# Side-chain preferences of an antibody Fv modelled against a Winslowiella KTSC domain

## The target and its site

The target was a KTSC domain-containing protein from Winslowiella, and the sequence used may represent one domain of it.

Target sequence: MKRRSVNSSKIHTVAYDMENKLLEIEFQQRDIYRYQQVPLTVFHLLMAAESKGQFFAENIRHHYPANRIG

The binder was an antibody Fv, with residues numbered sequentially along VH and along VL.

Starting design: VH: EVQLQESGPGLVKPSETLSLTCTVSGFSLSSYYVSWVRQPPGKGLEWLGVMGVLGLKAYNSVFKSRLTISKDNSKNQVSLKLSSVTAADTAVYYCARLGIEAQAFDYWGQGTLVTVSS VL: DIVLTQSPDSLAVSLGERATINCRASESLILLDYNQLHWFQQKPGQPPKLLIYRASNRASGIPDRFSGSGSRTDFTLTISSLQAEDVAVYYCHQTYKQPFTFGGGTKVEIK

The two are predicted to dock like this:
Amino acid sequence: MKRRSVNSSKIHTVAYDMENKLLEIEFQQRDIYRYQQVPLTVFHLLMAAESKGQFFAENIRHHYPANRIG
Amino acid sequence: EVQLQESGPGLVKPSETLSLTCTVSGFSLSSYYVSWVRQPPGKGLEWLGVMGVLGLKAYNSVFKSRLTISKDNSKNQVSLKLSSVTAADTAVYYCARLGIEAQAFDYWGQGTLVTVSS
Amino acid sequence: DIVLTQSPDSLAVSLGERATINCRASESLILLDYNQLHWFQQKPGQPPKLLIYRASNRASGIPDRFSGSGSRTDFTLTISSLQAEDVAVYYCHQTYKQPFTFGGGTKVEIK
């Protein structure tokens, strides 16, 4: 799973596994969360968003099974 | 069969609010994102914004202060409101579905012309 | 915003000959090793019709005379043997970063 730096005040890096629909978000505080069952379209729109922090808060944070992994 | 159809008044006075509805069939608004795109006569295409599956809206920043996109899943409708219109807002307005595999707008409505004129 | 620059603005091609349209993006359009660059055909009075998605994939129902190529910032739409029904304006379009911008269009005509 390749991790990518993003330009965001809240998110530092993002990684996505298309086959398993796993999204990993590393926040600027360096904690890492894994989100399960995330469709490709949601990842696509996260990466395309002008505000990735707002997109995450509204579309991801409370909508997918999640756990902290780092 | 996937279909999208725009509807609304064809004539809007300057400074008033342009209001359009996109009615969809053959797919669910709970599964697909829908965008509004416009085309001024004789000119190119402008993306306005998108209505998300979970209610997220994203707007082209040029229009953000005047633009509202909303949806009603029970009616299969996505609505567009653009306030304080001028002659520059005269265009054909399209709604379009974002394809999951393609990551591109794979189905479009026929479009509706909105003229801003006193 | 990502600027898509199409060339030429217009193109006249004889029936059965090759038409080539170029699109240059102001930044790379690669996401997950796929280019988020698409091509649309638009005939007068009609909505845009998706031809090619993610640089090189033909959309359903599109004849194999249409092909797309290129990567990152430089993309090409090719019509290998122009037919009368291919007279239209062609647009490139990106879904890599909002706002999702379009190129200025290329008008294709029969010479």

The site centred on a largely hydrophobic helix running from Leu40 to Ala48, together with Phe55 and Asn59 of a second helix and the loop at His63. CDR-H1, CDR-H3, CDR-L1 and CDR-L3 initially met the first helix, while CDR-H2 covered the rest. Below, binder residues carry a VH or VL prefix, and unprefixed residues belong to the target.

All structures were predicted, and every effect came from comparing computed interfaces rather than from measurement. Each design was built on, and compared with, the best one so far, termed the incumbent.

## CDR-H3 and CDR-L1

Together, VH p.Ile100Asn, VH p.Ala104Val and VL p.Leu32Asp appeared to improve predicted binding, and this design became the incumbent. VL Leu32 had rested on Phe43, whereas the aspartate formed a salt bridge with Arg4, on a target strand. In CDR-H3, VH position 100 remained marginal and VH position 104 made no consistent contact. VH Ser61 gained a hydrogen bond to Glu50, and VL Leu31 lost contact with His44. The charge pair was a plausible contributor, but this design could not separate the three substitutions.

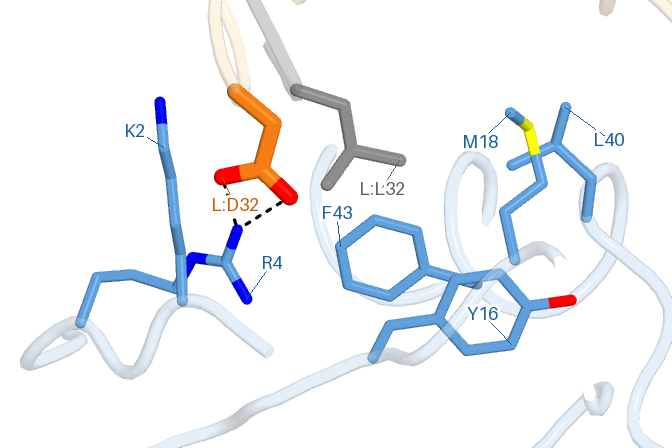
VL p.Leu32Asp near Arg4 and Phe43, with the old side chain in gray, the new one in orange and target residues in blue. Here and below, any dashes link polar atoms that lie close in one sampled model; the text goes by what most predictions agree on, which may be fewer bonds.

## CDR-L3 and the helix end at Ala48

In comparison to the incumbent, the binder carrying VL p.Tyr96Trp showed essentially no change in predicted affinity and was not retained. Both aromatic side chains only grazed Met47 and Ala48, so the larger ring apparently found no additional surface to cover.

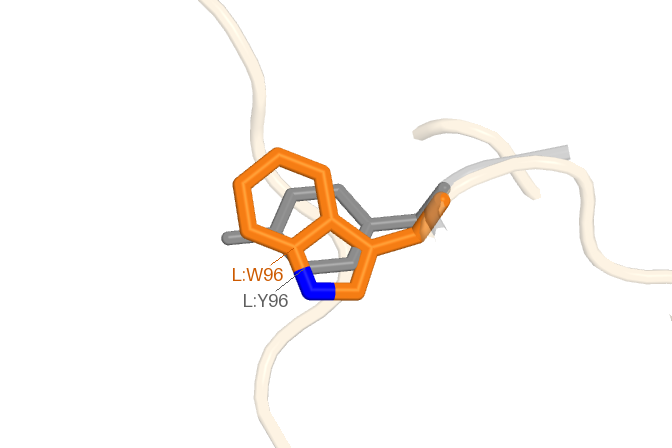
VL p.Tyr96Trp, with no target residue close enough to be drawn.

Our model estimated that VL p.Gln98Met greatly diminished binding. VL Gln98 had lain against Ala48 and Ala49, with a main-chain hydrogen bond to Ala48. Methionine contacted His44, Leu45 and Ala48 instead, that bond disappeared, and the binder shifted. The Arg4 salt bridge, the VH Ser61 bond to Glu50 and the VL Leu31 contact with Met47 were also lost. VH Lys64 paired with Glu50, but VL Asp32 now sat beside the like-charged Asp17. The new hydrophobic contacts seemed a poor exchange for the original pose.

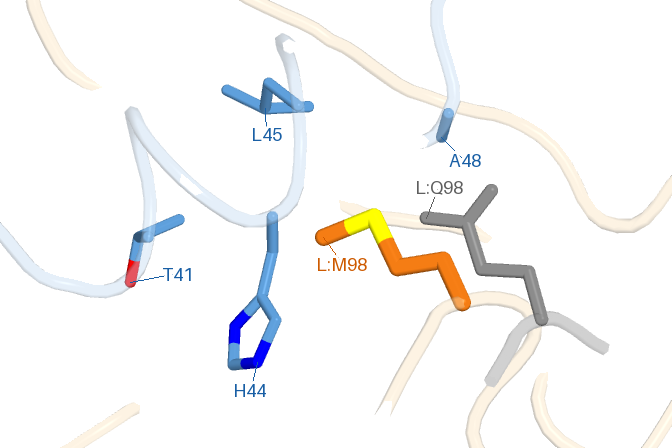
VL p.Gln98Met near His44, Leu45 and Ala48, with the old binder laid onto the new pose.

The VL p.Gln98Val mutant looked like a step backward in predicted binding. Valine kept the main-chain bond and the packing at Ala48 but no longer reached Ala49. VL Gln36 gained a hydrogen bond to His44, while VH Ser61 lost its bond to Glu50. Preserving the pose may explain why valine cost less than methionine, although neither nonpolar residue matched glutamine.

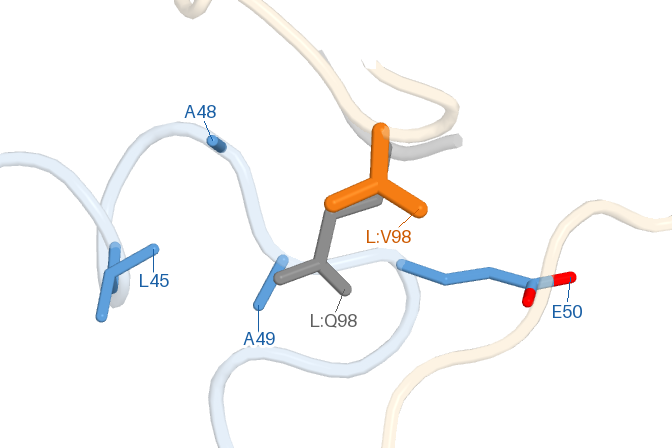
VL p.Gln98Val near Ala48, Ala49 and Glu50.

## CDR-L1 at Phe43 and Met47

Taken alone, the VL p.Leu31Glu variant was predicted to bind far less tightly than the incumbent. Leucine had covered Phe43 and Met47, while glutamate retained only Met47, and neighbouring VL Asp32 packed more closely against Arg4. A carboxylate is costly to remove from water, and this nonpolar patch probably offered it little in return.

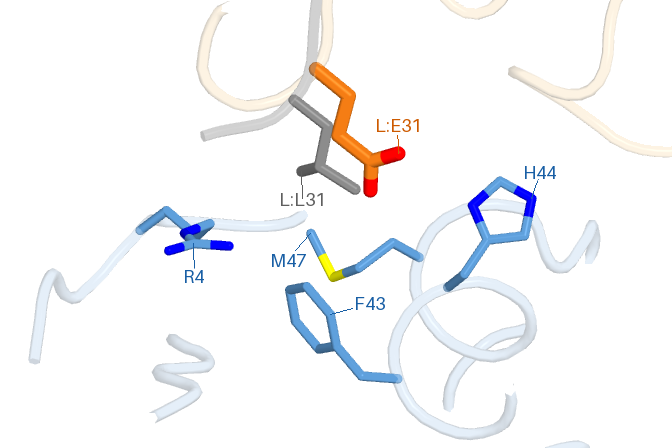
VL p.Leu31Glu near Phe43, His44 and Met47.

## CDR-H2 at Tyr64

Given VH p.Leu54Lys, the variant was expected to surpass the incumbent in binding, and it took the incumbent's place. Leucine had by then settled against Tyr64, and lysine did the same, so the contacts did not explain the gain. One possibility was that this edge position favored a residue with a polar end that could remain in water.

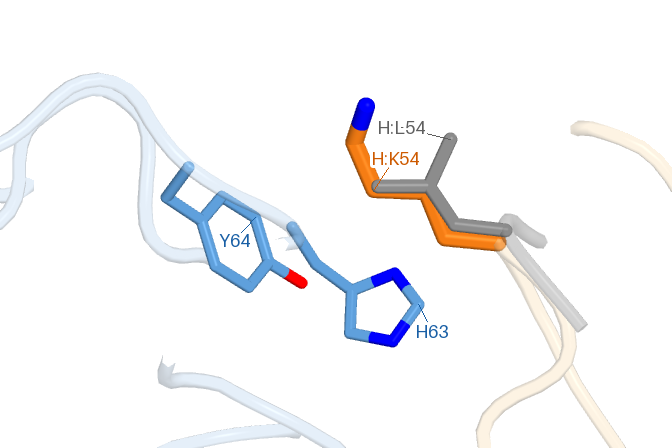
VH p.Leu54Lys beside His63 and Tyr64.

## The light-chain loops at Arg4 and Ala48

VL p.Asp32Asn appeared to impair predicted binding. Asparagine gave up the salt bridge with Arg4 and lay against Phe43, as the original leucine had. Because aspartate and asparagine are nearly the same size, this comparison pointed to the negative charge as the useful feature.

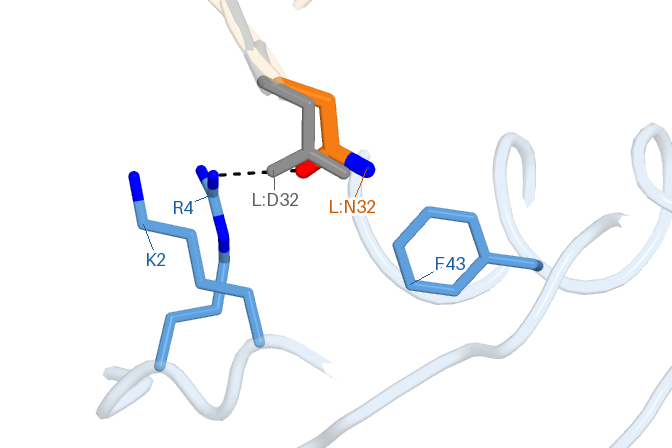
VL p.Asp32Asn near Lys2, Arg4 and Phe43.

Relative to the incumbent, the binder carrying VL p.Lys97Ile showed a large loss of computed affinity. Both residues made only glancing contact with Ala48, and VH Tyr33 gained packing on Leu45, so the contacts left the loss unexplained. A β-branched residue might have strained CDR-L3 next to VL Gln98, but this was conjecture.

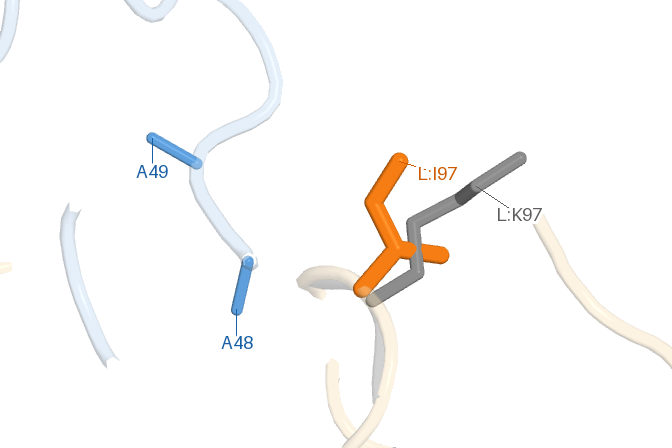
VL p.Lys97Ile near Ala48 and Ala49.

## CDR-H2 and the second helix

Our model estimated that VH p.Lys54Asn did not appreciably change binding, and lysine was kept. The shorter asparagine exchanged packing on Tyr64 for faint contact with His63 and Tyr64. VH Leu56 lost Val42 and VH Lys57 lost its main-chain bond to Asn59, while VH Tyr33 gained Leu45. Neither positive charge nor close packing therefore seemed essential at VH position 54, consistent with a general preference for polarity.

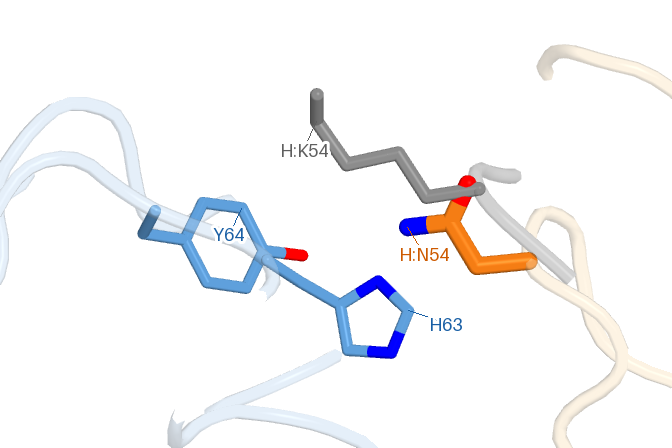
VH p.Lys54Asn beside His63 and Tyr64.

The mutant combining VH p.Gly55Arg, VH p.Leu56Lys and VL p.Tyr96Leu looked like a setback for predicted binding. VH Leu56 had nestled among Val42, Leu45, Phe55 and Asn59, whereas lysine lay against Gln54. The arginine lost the glycine's light contact with Asn59, and VL position 96 remained peripheral. The pose shifted, moving VH Tyr33 from Thr41 to Leu45, Phe55 and a hydrogen bond with Asn59. The VH Lys54 contact with Tyr64 and the VH Lys57 bond to Asn59 were lost. Withdrawing leucine from a hydrophobic pocket was a likely cause, though no substitution was isolated.

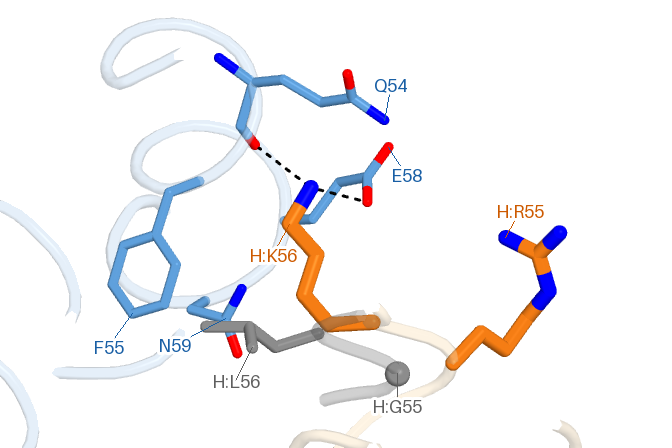
VH p.Leu56Lys and VH p.Gly55Arg near Gln54, Phe55, Glu58 and Asn59, with the old binder laid onto the new pose.

Taken together, VH p.Leu56Phe, VL p.Leu31Asn and VL p.Tyr96Glu gave a variant predicted to bind much less tightly than the incumbent. Phenylalanine kept Phe55 and Asn59 but lost Val42 and Leu45. VL Asn31 only brushed Met47, on which leucine had packed, along with Arg4 and His44, and VL Glu96 stayed at the margin. VH Tyr33 gained Leu45, but the VH Lys57 and VH Ser61 hydrogen bonds disappeared. Packing had thinned at separate hydrophobic patches, and the loss could not be assigned to any one change.

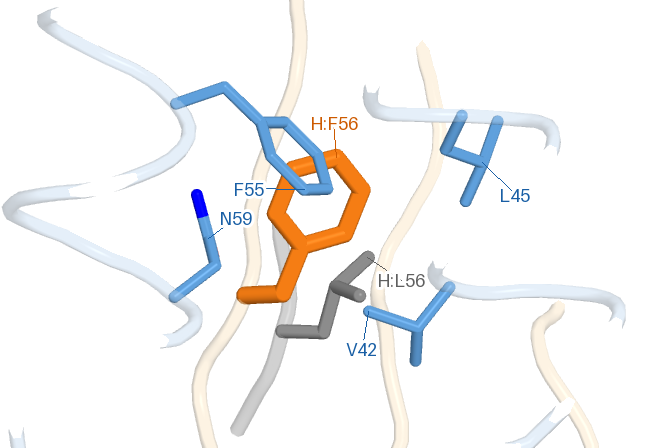
VH p.Leu56Phe near Val42, Leu45, Phe55 and Asn59.

## CDR-H3 at Leu40 and Thr41

With VH p.Gln103Arg, the variant was expected to roughly equal the incumbent in binding, and it was not adopted. Glutamine had contacted Leu40, Thr41 and His44 and hydrogen-bonded to Thr41. Arginine lost Thr41 but retained Leu40 and His44, suggesting that another long, flexible polar side chain could serve without that bond.

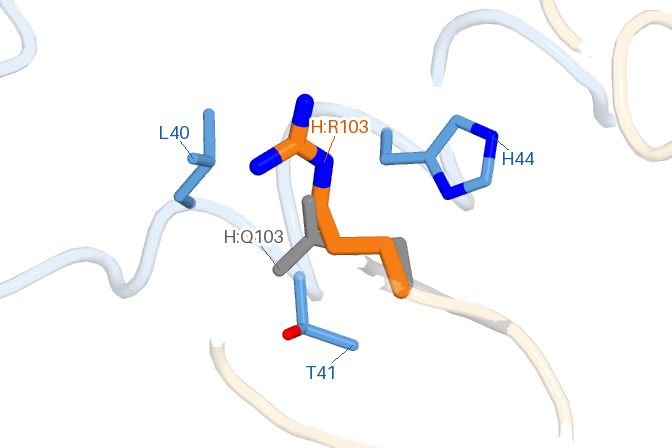
VH p.Gln103Arg near Leu40, Thr41 and His44.

VH p.Ala102Ser appeared to improve binding in the model and was carried forward. Neither residue made sustained contact with the target, so there was no direct explanation. The hydroxyl may have influenced the shape or hydration of the loop beside VH Gln103.

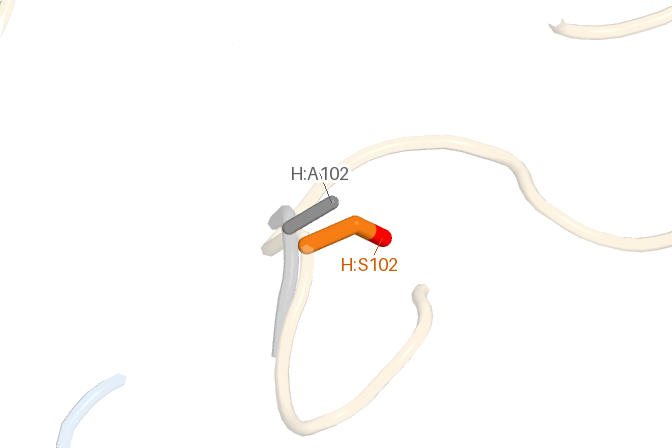
VH p.Ala102Ser, with no target residue near enough to be shown.

Against this new incumbent, the binder carrying VH p.Gln103Phe showed a loss of predicted affinity. Glutamine had packed on Leu40 and Thr41 and hydrogen-bonded to both the main chain and side chain of Thr41. Phenylalanine merely skimmed His44, and the VH Lys57 and VH Ser61 hydrogen bonds were also lost. Unlike arginine, the rigid ring preserved neither polarity nor packing on Leu40, which may account for the difference.

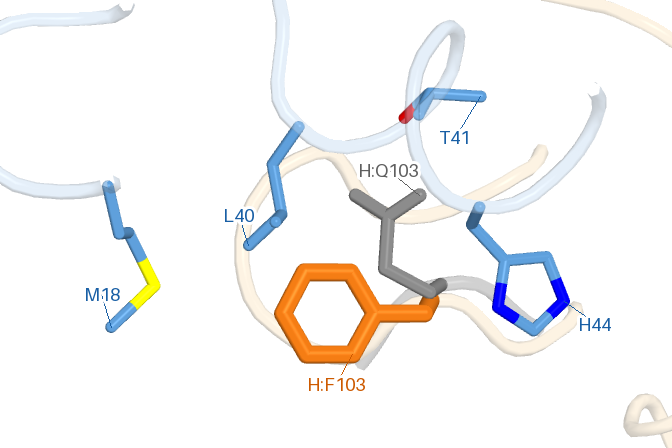
VH p.Gln103Phe near Leu40, Thr41 and His44.

## CDR-H2 between the helices

Our model estimated that VH p.Leu56Asp diminished binding. Aspartate retained Asn59 but gave up Val42, Leu45 and Phe55. VH Tyr33 and VH Val50 both gained contact with Leu45, apparently without making up the deficit. This single substitution supported the inference that the pocket favored an aliphatic side chain over a short, charged one.

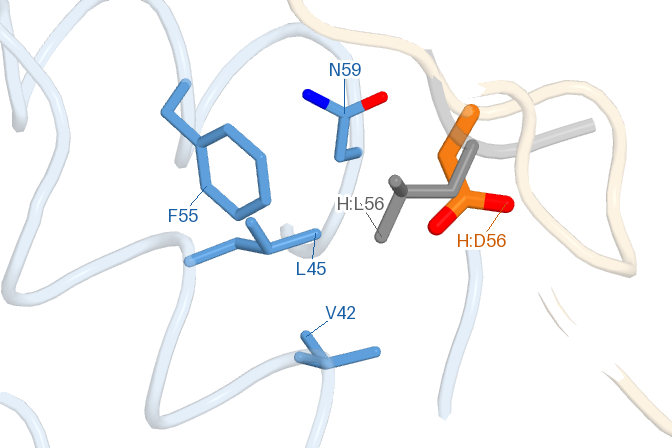
VH p.Leu56Asp near Val42, Leu45, Phe55 and Asn59.

## CDR-H1 and CDR-L1

The VH p.Ser30Thr mutant looked neutral for predicted binding and was set aside. Neither residue engaged the target consistently, as might be expected to make an added methyl group inconsequential. A salt bridge appeared elsewhere, between VL Asp33 and Lys2, with no evident benefit.

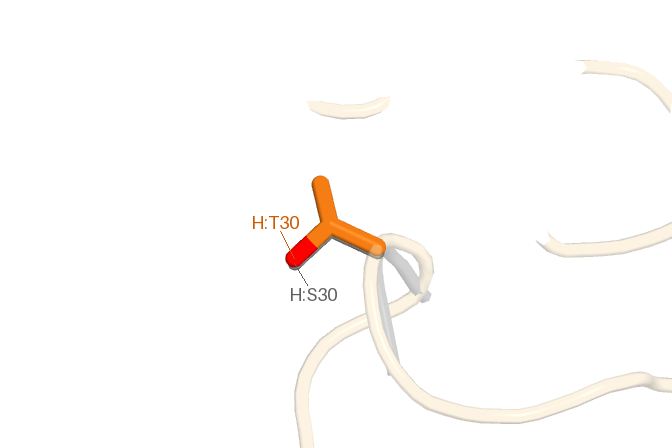
VH p.Ser30Thr, with no target residue within drawing distance.

On its own, the VL p.Tyr34Trp variant was predicted to bind about as tightly as the incumbent, which was kept. Tyrosine had made no steady contact, whereas tryptophan reached Met18, Leu40, Phe43 and His44. The contacts did not reveal why this added packing brought no gain.

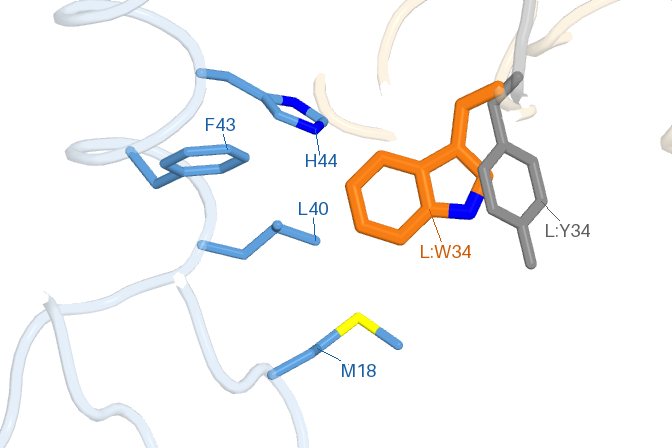
VL p.Tyr34Trp near Met18, Leu40, Phe43 and His44.

## The resulting interface

The best design overall carried VH p.Leu54Lys, VH p.Ile100Asn, VH p.Ala102Ser, VH p.Ala104Val and VL p.Leu32Asp. It was predicted to bind far better than the starting design, and its interface was modelled with confidence.

Final design: VH: EVQLQESGPGLVKPSETLSLTCTVSGFSLSSYYVSWVRQPPGKGLEWLGVMGVKGLKAYNSVFKSRLTISKDNSKNQVSLKLSSVTAADTAVYYCARLGNESQVFDYWGQGTLVTVSS VL: DIVLTQSPDSLAVSLGERATINCRASESLILDDYNQLHWFQQKPGQPPKLLIYRASNRASGIPDRFSGSGSRTDFTLTISSLQAEDVAVYYCHQTYKQPFTFGGGTKVEIK

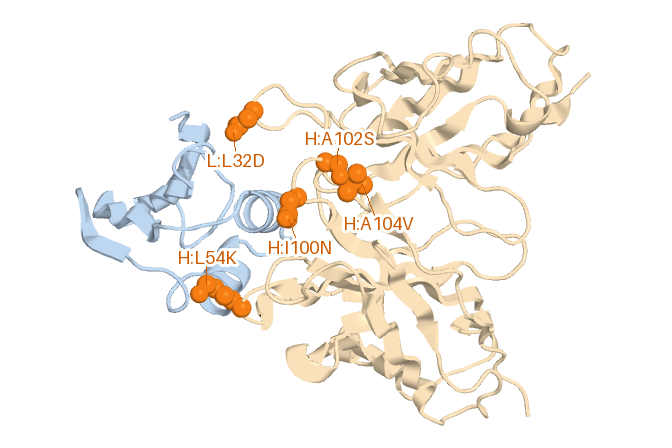
The final complex, with the target in pale blue, the binder in pale orange and side chains that differ from the start as orange spheres.

## What the target favored

The predictions favored aliphatic side chains on the hydrophobic patches: VH Leu56 among Val42, Leu45 and Phe55, and VL Leu31 on Phe43 and Met47. They also favored a negative charge at VL position 32, facing Arg4, and glutamine at VL position 98, whose main chain bonded to Ala48. VH position 103 suited a long polar residue against Leu40, either glutamine or arginine. VH position 54 accepted lysine or asparagine, and serine was preferred to alanine at VH position 102 for unclear reasons.

Other supporting contacts were never varied directly. VH Tyr33 lay on Thr41, and VL Phe100 on Leu45 and Ala48, while hydrogen bonds joined VL Thr95 to His44, VH Lys57 to Asn59 and VH Ser61 to Glu50.

The predictions argued against acidic residues at VH position 56 or VL position 31, neutralizing VL Asp32, methionine or valine at VL position 98, isoleucine at VL position 97, and phenylalanine at VH position 103. Extra bulk at the rim brought no computed advantage, even when it added contacts. Overall, they favored keeping the hydrophobic patches covered and the CDR-L3 main chain anchored, with polar or complementary charged residues around the edge.